Student: The target is a phosphopantetheine-containing protein from Enterobacterales.

Target sequence: MSEVIKSEIYSIVCEMLCDAKDLEPETLSEDLPLKSLKLDSLDYVELMVLVKREFDISLSADMFIEHPDMTLGEMCQMLEALR

Starting antibody: VH: EVQLVESGAEVKKPGASVKVSCKASGYTFTKYAITWVRQAPGQGLEWMGWINPESGTTNYAQRLQGRVTMTTDTSTSTAYMELRSLRSDDTAVYYCARIFRSRRSKGGVSFDPWGQGTLVTVSS VL: DIQMTQSPSSLSASVGDRVTITCRASQSIFIEFNWYQQKPGKAPKLLISADGSRASGVPSRFSGSGSGTDFTLTISSLQPDDFATYYCQQLFIIYYTFGQGTKLEIK

A model of the two together, with the target as the first chain:
Amino acid sequence: MSEVIKSEIYSIVCEMLCDAKDLEPETLSEDLPLKSLKLDSLDYVELMVLVKREFDISLSADMFIEHPDMTLGEMCQMLEALR
Amino acid sequence: EVQLVESGAEVKKPGASVKVSCKASGYTFTKYAITWVRQAPGQGLEWMGWINPESGTTNYAQRLQGRVTMTTDTSTSTAYMELRSLRSDDTAVYYCARIFRSRRSKGGVSFDPWGQGTLVTVSS
Amino acid sequence: DIQMTQSPSSLSASVGDRVTITCRASQSIFIEFNWYQQKPGKAPKLLISADGSRASGVPSRFSGSGSGTDFTLTISSLQPDDFATYYCQQLFIIYYTFGQGTKLEIK
């Protein structure tokens, strides 16, 4: 796999996800479906708070509802568009 | 032991407001969210929303948006739920509960423990 | 607005019976379930959390199972203390929804 230039959003979100789910960074990739991480209610709250604090993005549950199969890379692209 | 103790029963008239308190003990108050659930007589449980004491972040059930406010006072480890513009169908027992997860990476988010409940009666 | 259905709404059973109570979600993605017991005049108490574990002090005759959109609570051999109302709770992202409840009565 070639190294992809990682956005600031992708890097910060991945750090949170690795901490929340006790994962090594190598297990995450842009192609990974978000649903495969099995985030719980508190993980979603932490993600919403994180992106608001770090990027002033108001992330709502609608993003997850409307894009149930989105990958980690796709989520970060949508977040970048909302900056 | 972990406990949530709620304020006493209230009798209110339609159009008034009520504010129920929930005092937590036996754990670090700011570490866990507080949620509120109500139960009308003979009915099931209705989730009302939650508040994160550390950040002040709230999330309310859609049916109650605009009428409910949840707050905390971290110096007294107390959560509050205020319901405004009361109607007779707001008559219910109002419970607080802690949103708890025993292991961060394993999941298992649940409401544990619960307060004893506060009866709020709204009658004309 | 995520909906869920709990069935049956009431059930009559005898001591020693095996009882099952079912919750069905409107979708399978982002959904977890908990089970609570409530006796008259008392607050609900947690029985089974979403990871399948029993809460502290809950007897082994209580078990939870499920997949996709269907989740069940099973009581393998009903005891007198088990006559109560049971609620499933759906966790959907940051939203929580309770089933309508199942009143378990003595036959």
């Amino acid at each position: 796999m070639s190294e992809v230039i990682k956005s600031e959003i992708y890097s910060i979100v991945c750090e949170m996800l690795c901490d929340a789910k006790d994962l090594e960074p190598e297990t995450l990739s842009e192609d990974l479906p978000l649903k495969s991480l099995k985030l719980d209610s508190l993980d979603y709250v932490e993600l919403m708070v994180l992106v608001k604090r770090e990027f002033d993005i108001s992330l709502s549950a609608d993003m997850f509802i409307e894009h149930p199969d989105m990958t980690l890379g796709e989520m970060c692209q949508m977040l970048e568009a909302l900056r | 032991e972990v406990q949530l103790v709620e304020s006493g029963a209230e009798v209110k008239k339609p159009g008034a407001s009520v504010k129920v308190s929930c005092k937590a003990s036996g754990y670090t108050f700011t570490k866990y969210a507080i949620t509120w659930v109500r139960q009308a007589p003979g009915q099931g449980l209705e989730w009302m929303g939650w508040i994160n004491p550390e950040s002040g972040t709230t999330n309310y059930a859609q049916r109650l948006q605009g009428r409910v406010t949840m707050t905390t006072d971290t110096s007294t480890s107390t959560a509050y739920m205020e319901l405004r513009s009361l109607r007779s169908d707001d008559t219910a027992v109002y419970y607080c509960a802690r949103i708890f997860r025993s292991r961060r990476s394993k999941g298992g988010v649940s409401f544990d423990p619960w307060g004893q409940g506060t009866l709020v009666t709204v009658s004309s | 607005d995520i909906q869920m259905t709990q069935s049956p709404s009431s059930l009559s059973a005898s001591v020693g019976d095996r009882v099952t109570i079912t919750c069905r979600a409107s979708q399978s993605i982002f959904i977890e379930f908990n089970w609570y017991q409530q006796k008259p005049g008392k607050a609900p108490k947690l029985l089974i959390s979403a990871d399948g574990s029993r809460a502290s002090g809950v007897p082994s005759r209580f078990s939870g199972s499920g997949s996709g959109t269907d989740f069940t609570l099973t009581i393998s051999s009903l005891q007198p203390d088990d006559f109560a109302t049971y609620y499933c709770q759906q966790l959907f992202i940051i939203y929580y929804t309770f089933g309508q409840g199942t009143k378990l009565e003595i036959k």

Tutor: Every structure and effect here comes from a computational model's assessment of the interface, with nothing measured.

Student: Numbering each chain sequentially, what does the first step, heavy P53A and T57I with light I93L, do?

Tutor: It is predicted to stabilize the complex, and becomes the parent sequence. Heavy T57 only grazes target V49, whereas the more hydrophobic isoleucine lies against V49, K52 and R53. Light L93 keeps target Y44, A61 and F64 and adds I65. Heavy 53 makes no lasting contact either way. Better packing probably helps, but the credit cannot be divided.

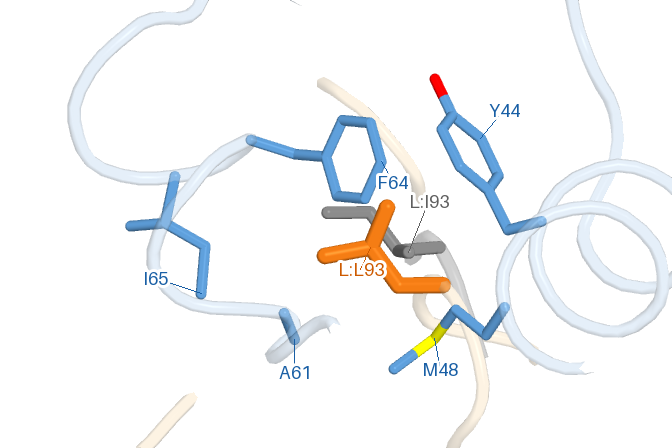
Light I93L near target Y44, A61, F64 and I65, with the old side chain gray, the new one orange and target residues blue. Dashes in these pictures mark polar contacts in a single prediction; the text follows the consensus of the predictions, so the two can differ.

Student: What about light L93V?

Tutor: It is predicted to bind worse. Valine, in CDR-L3, retains target Y44 and F64 but loses A61 and I65, suggesting it is too short to span this hydrophobic patch.

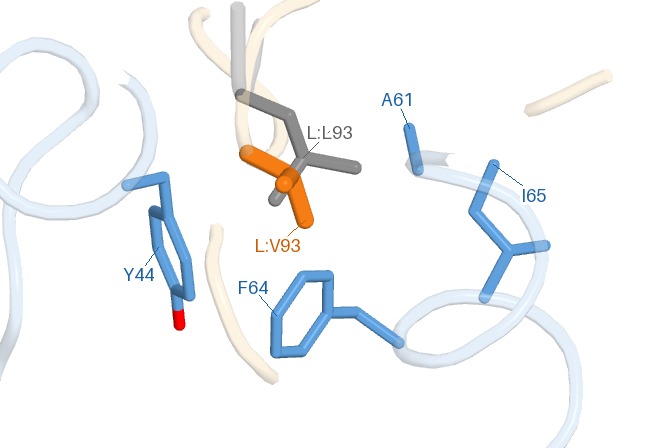
Light L93V beside target Y44, A61, F64 and I65.

Student: And light L91Y?

Tutor: That is a predicted loss. Leucine rests against target S41, while tyrosine meets D40 instead. The pose shifts and heavy W50 and N52 lose target V49, so the ring may be too bulky here.

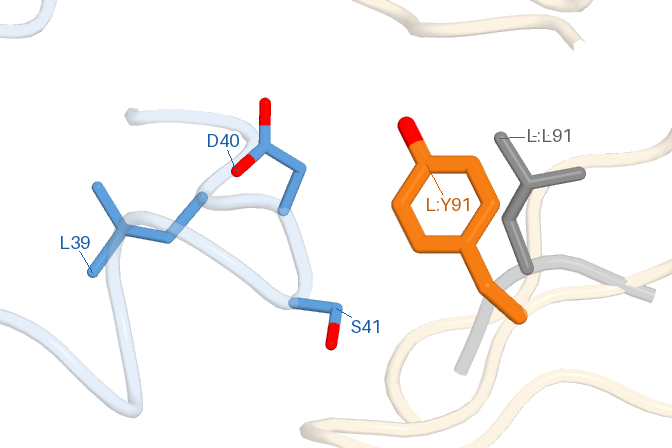
Light L91Y near target L39, D40 and S41, with the old binder overlaid on the new pose.

Student: How does heavy V109N fare?

Tutor: It is predicted to destabilize the complex. This CDR-H3 valine touches target D40 and L42. Asparagine hydrogen-bonds to D40 but gives up L42, and the new bond apparently cannot repay the lost nonpolar contact.

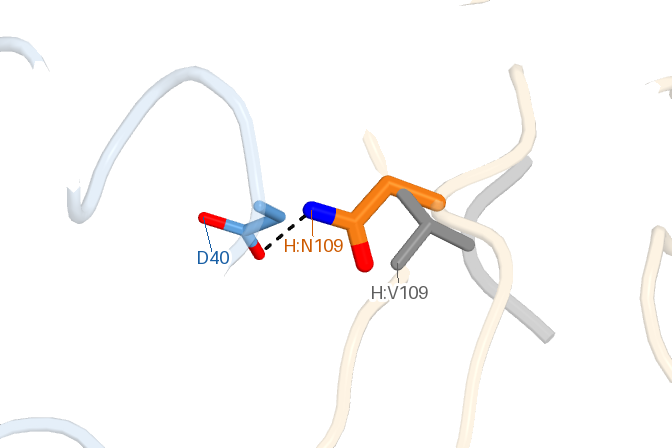
Heavy V109N by target D40, with the old binder overlaid on the new pose.

Student: What happens with heavy S55N?

Tutor: The variant is predicted to bind worse. Both residues only brush target V49, so their own contacts explain little, though neighboring heavy W50 and N52 lose V49 and heavy I57 loses target K52.

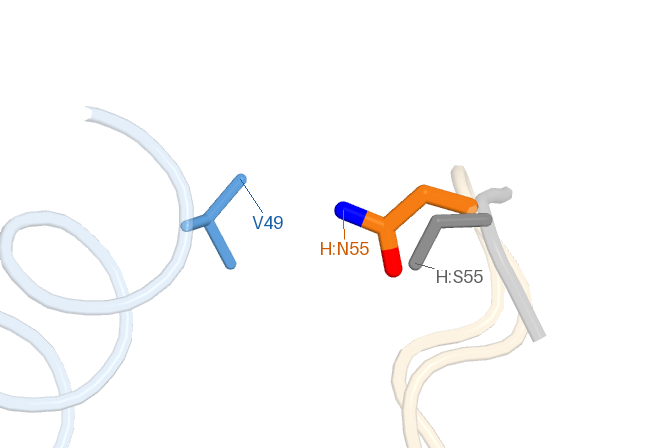
Heavy S55N near target V49, with the old binder overlaid on the new pose.

Student: Suppose heavy I57A and I99T come with light L91T?

Tutor: The predicted loss is large, and the model cannot place the antibody reliably. The old side chains meet target V49, K52 and R53, skim L42, and touch S41, respectively. All three shrink, plausibly removing support, but none can be singled out.

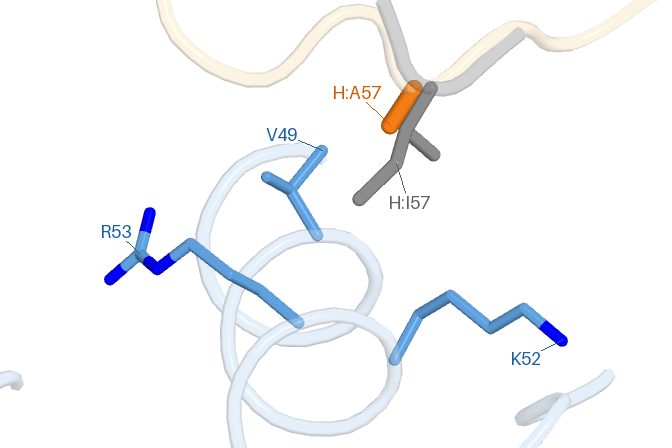
Heavy I57A near target V49, K52 and R53, with the variant overlaid on the earlier pose.

Student: What does heavy A33F do?

Tutor: It gives a predicted gain and joins the parent sequence. Alanine in CDR-H1 has no stable contact, while phenylalanine reaches target L42, V45, E46 and V49. The ring seems to fill unused space over a largely hydrophobic helix face.

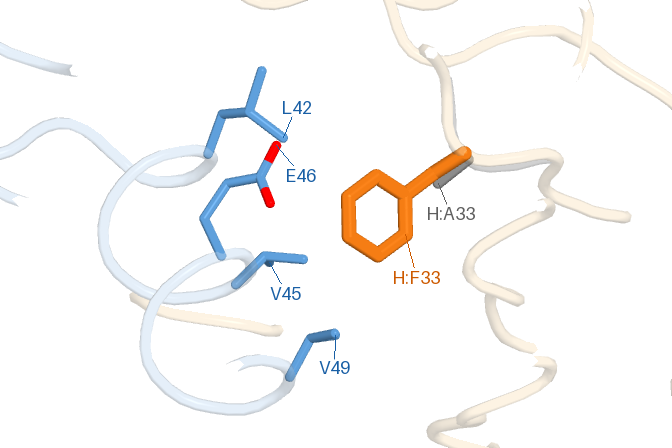
Heavy A33F against target L42, V45, E46 and V49.

Student: And heavy N59P?

Tutor: It is predicted to destabilize the complex greatly. Asparagine touches target M48, and proline loses that contact. Heavy W50 also loses M48, and heavy F33 leaves target E46 and V49. Proline restricts the backbone and lacks an amide hydrogen, so it may distort CDR-H2.

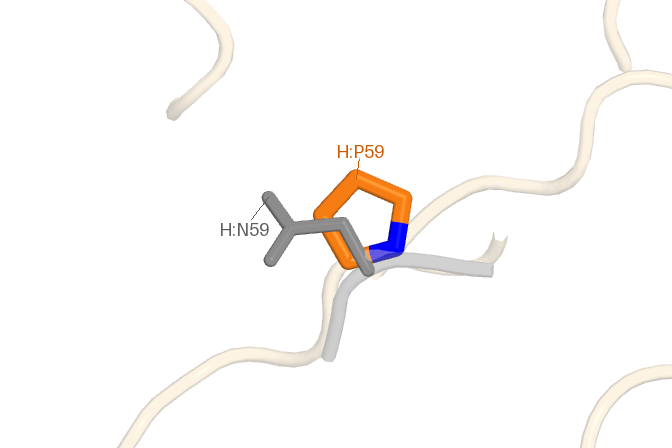
Heavy N59P, with the old binder overlaid on the new pose and no target residue close enough to draw.

Student: How does light L93V behave with heavy F33 present?

Tutor: It is predicted to bind far worse. Valine keeps target Y44, A61 and F64 this time, but again misses I65. Leucine's reach seems to matter in both backgrounds.

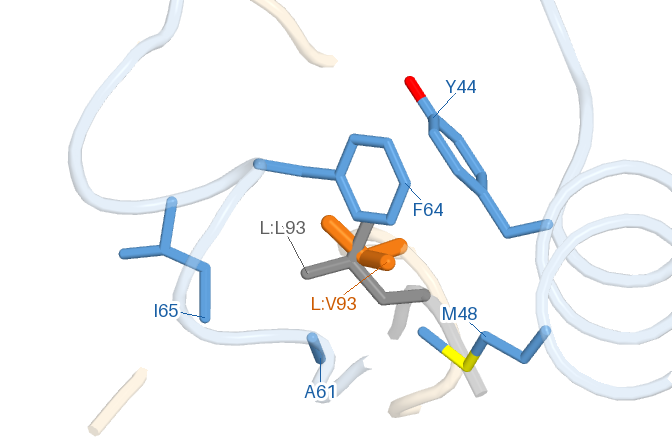
Light L93V among target Y44, M48, A61, F64 and I65.

Student: What about heavy N52H and K106L with light E32L?

Tutor: Predicted binding is about the same, so the parent sequence stays. Heavy H52 touches target V49 as asparagine does. Heavy 106 trades glancing contacts with target A20 and D22 for packing against D40, while light 32 loses its faint touch on D40. The mutations could each be neutral or could offset one another.

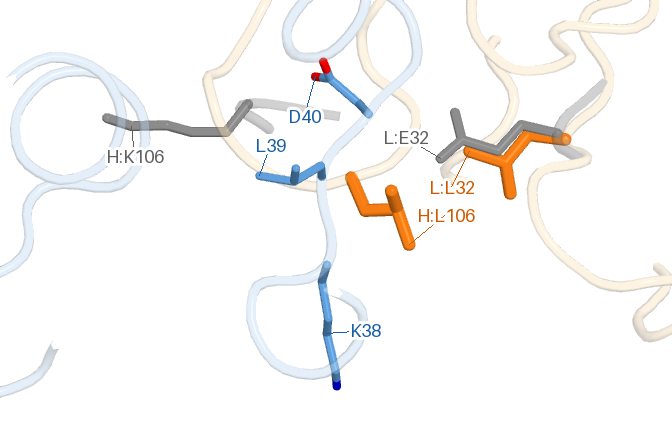
Heavy K106L and light E32L near target K38, L39 and D40, with the old binder overlaid on the new pose.

Student: And heavy F33S and W50V with light L93N?

Tutor: Together they bring a large predicted loss. Heavy S33 merely skims target L42, and heavy V50 grazes S41 and V45, where tryptophan covers V45, M48 and V49. As the pose shifts, light N93 leaves its hydrophobic patch for backbone hydrogen bonds with target L39 and S41. Losing so much nonpolar surface is the likely cause, with each mutation's share unknown.

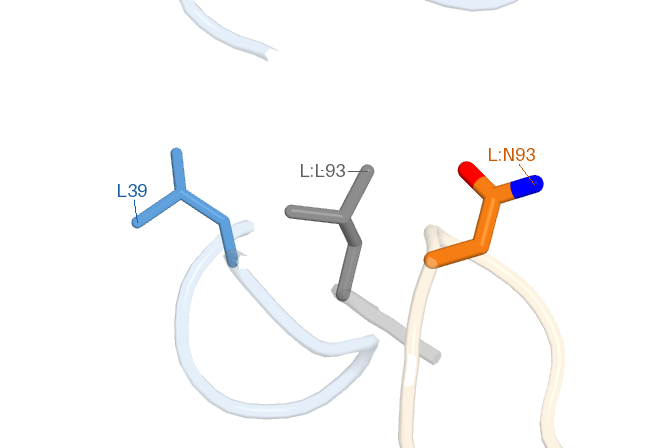
Light L93N near target L39, with the old binder overlaid on the new pose.

Student: What comes of heavy F33A with light E32Y and G52N?

Tutor: They are predicted to destabilize the complex severely, leaving no trustworthy binding geometry. The ring covering target L42, V45, E46 and V49 is gone, but earlier parent sequences manage with alanine there. The light mutations may therefore contribute, although light E32 only brushes target D40 and light G52 has no persistent contact.

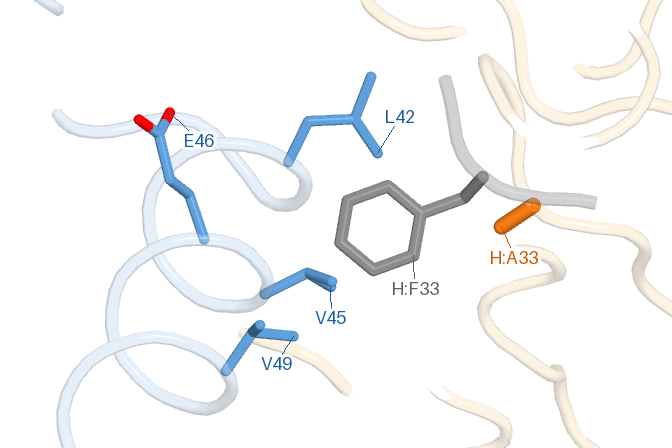
Heavy F33A beside target L42, V45, E46 and V49.

Student: How about heavy R101M?

Tutor: It is predicted to bind worse. This CDR-H3 arginine forms salt bridges with target D40 and D43 and lies against L42. Uncharged methionine keeps only L42, and light E32 ends up near the like-charged D40. That acidic spot appears to need a positive partner.

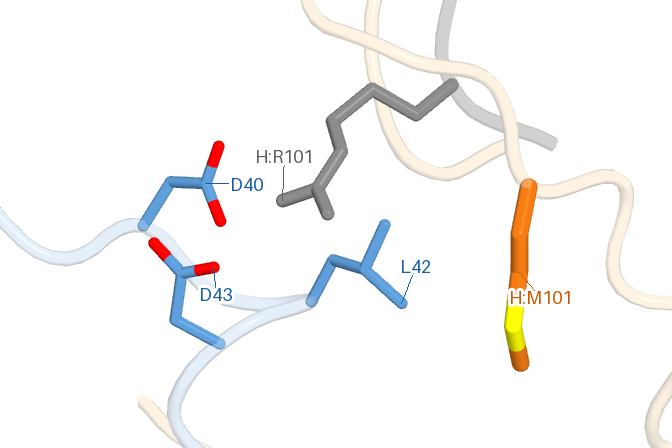
Heavy R101M by target D40, L42 and D43.

Student: What does heavy I57A do alone?

Tutor: Alone, it is a predicted loss. Alanine loses target V49, K52 and R53, and heavy F33 and W50 shed contacts too. Isoleucine likely steadies this edge by covering the valine and the nonpolar stems of the two basic residues.

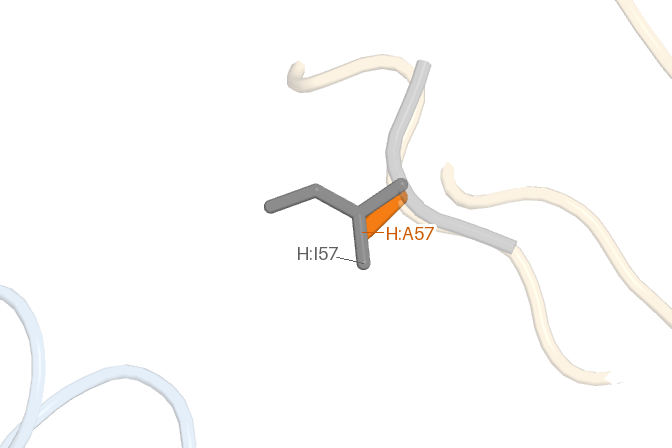
Heavy I57A, with the old binder overlaid on the new pose and no target residue near enough to draw.

Student: And light E32H?

Tutor: The antibody is predicted to bind much worse. Where glutamate hardly meets target D40, histidine presses against it and hydrogen-bonds to the L39 backbone. But the pose shifts, and heavy F33 loses target V45, E46 and V49. The local additions seem to cost more valuable packing elsewhere.

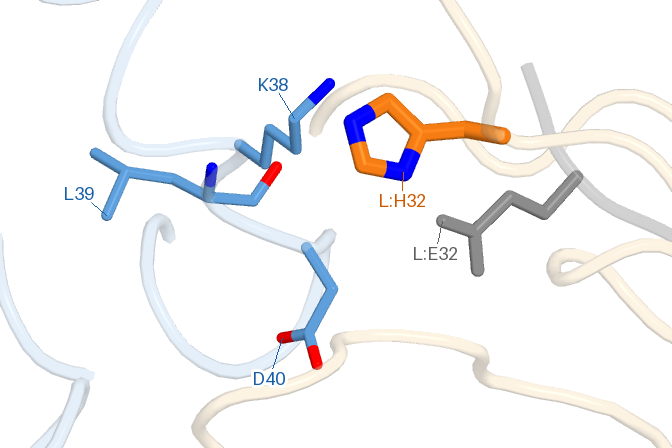
Light E32H near target K38, L39 and D40.

Student: What about light Y95D?

Tutor: That is predicted to destabilize the complex. Tyrosine rests on target A61, and aspartate makes no lasting contact. A short, charged side chain presumably suits that nonpolar spot poorly.

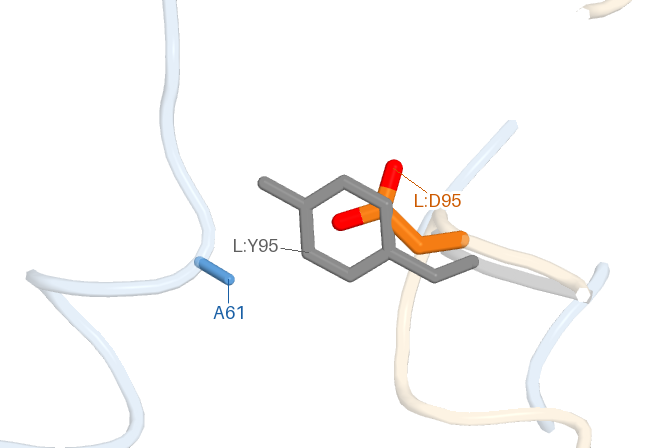
Light Y95D near target A61.

Student: And light I29D?

Tutor: It is predicted to bind better, and is kept. This CDR-L1 isoleucine has no consistent contact in the parent sequence, whereas aspartate forms a salt bridge with target K35. It apparently adds a charge pair without sacrificing packing.

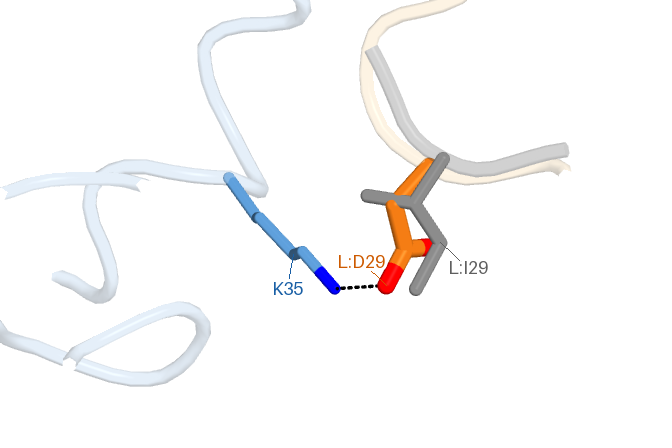
Light I29D beside target K35.

Student: Which design comes out best overall?

Tutor: The one carrying heavy A33F, P53A and T57I with light I29D and I93L. It is predicted to bind far better than the start, with a confidently modelled interface.

Final sequence: VH: EVQLVESGAEVKKPGASVKVSCKASGYTFTKYFITWVRQAPGQGLEWMGWINAESGITNYAQRLQGRVTMTTDTSTSTAYMELRSLRSDDTAVYYCARIFRSRRSKGGVSFDPWGQGTLVTVSS VL: DIQMTQSPSSLSASVGDRVTITCRASQSDFIEFNWYQQKPGKAPKLLISADGSRASGVPSRFSGSGSGTDFTLTISSLQPDDFATYYCQQLFLIYYTFGQGTKLEIK

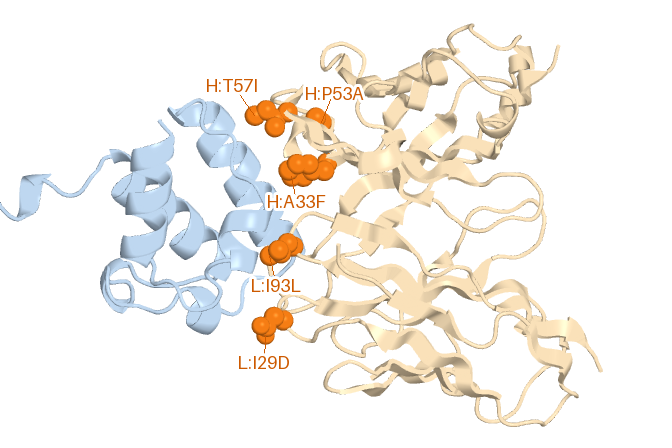
The whole final complex, with the target pale blue, the binder pale orange and side chains that differ from the start as orange spheres.

Student: So what does this target want from a binder?

Tutor: The predictions favor large hydrophobic side chains over two patches. Heavy F33, W50 and I57 cover the helix face from target L42 to R53, with heavy V109 also on L42. Light F30, F92, L93, I94 and Y95 cover target Y44, A61, F64 and I65, where leucine does better than valine at light 93.

Around these, they favor complementary charges: arginine at heavy 101 for target D40 and D43, and aspartate at light 29 for target K35. The final model also pairs heavy R103 with target D19 and hydrogen-bonds light Y96 to target S41, though no step tests either.

They disfavor shrinking the hydrophobic anchors, proline at heavy 59, asparagine at heavy 55, tyrosine at light 91, and hydrogen bonds gained at the expense of packing, as with asparagine at heavy 109 or histidine at light 32.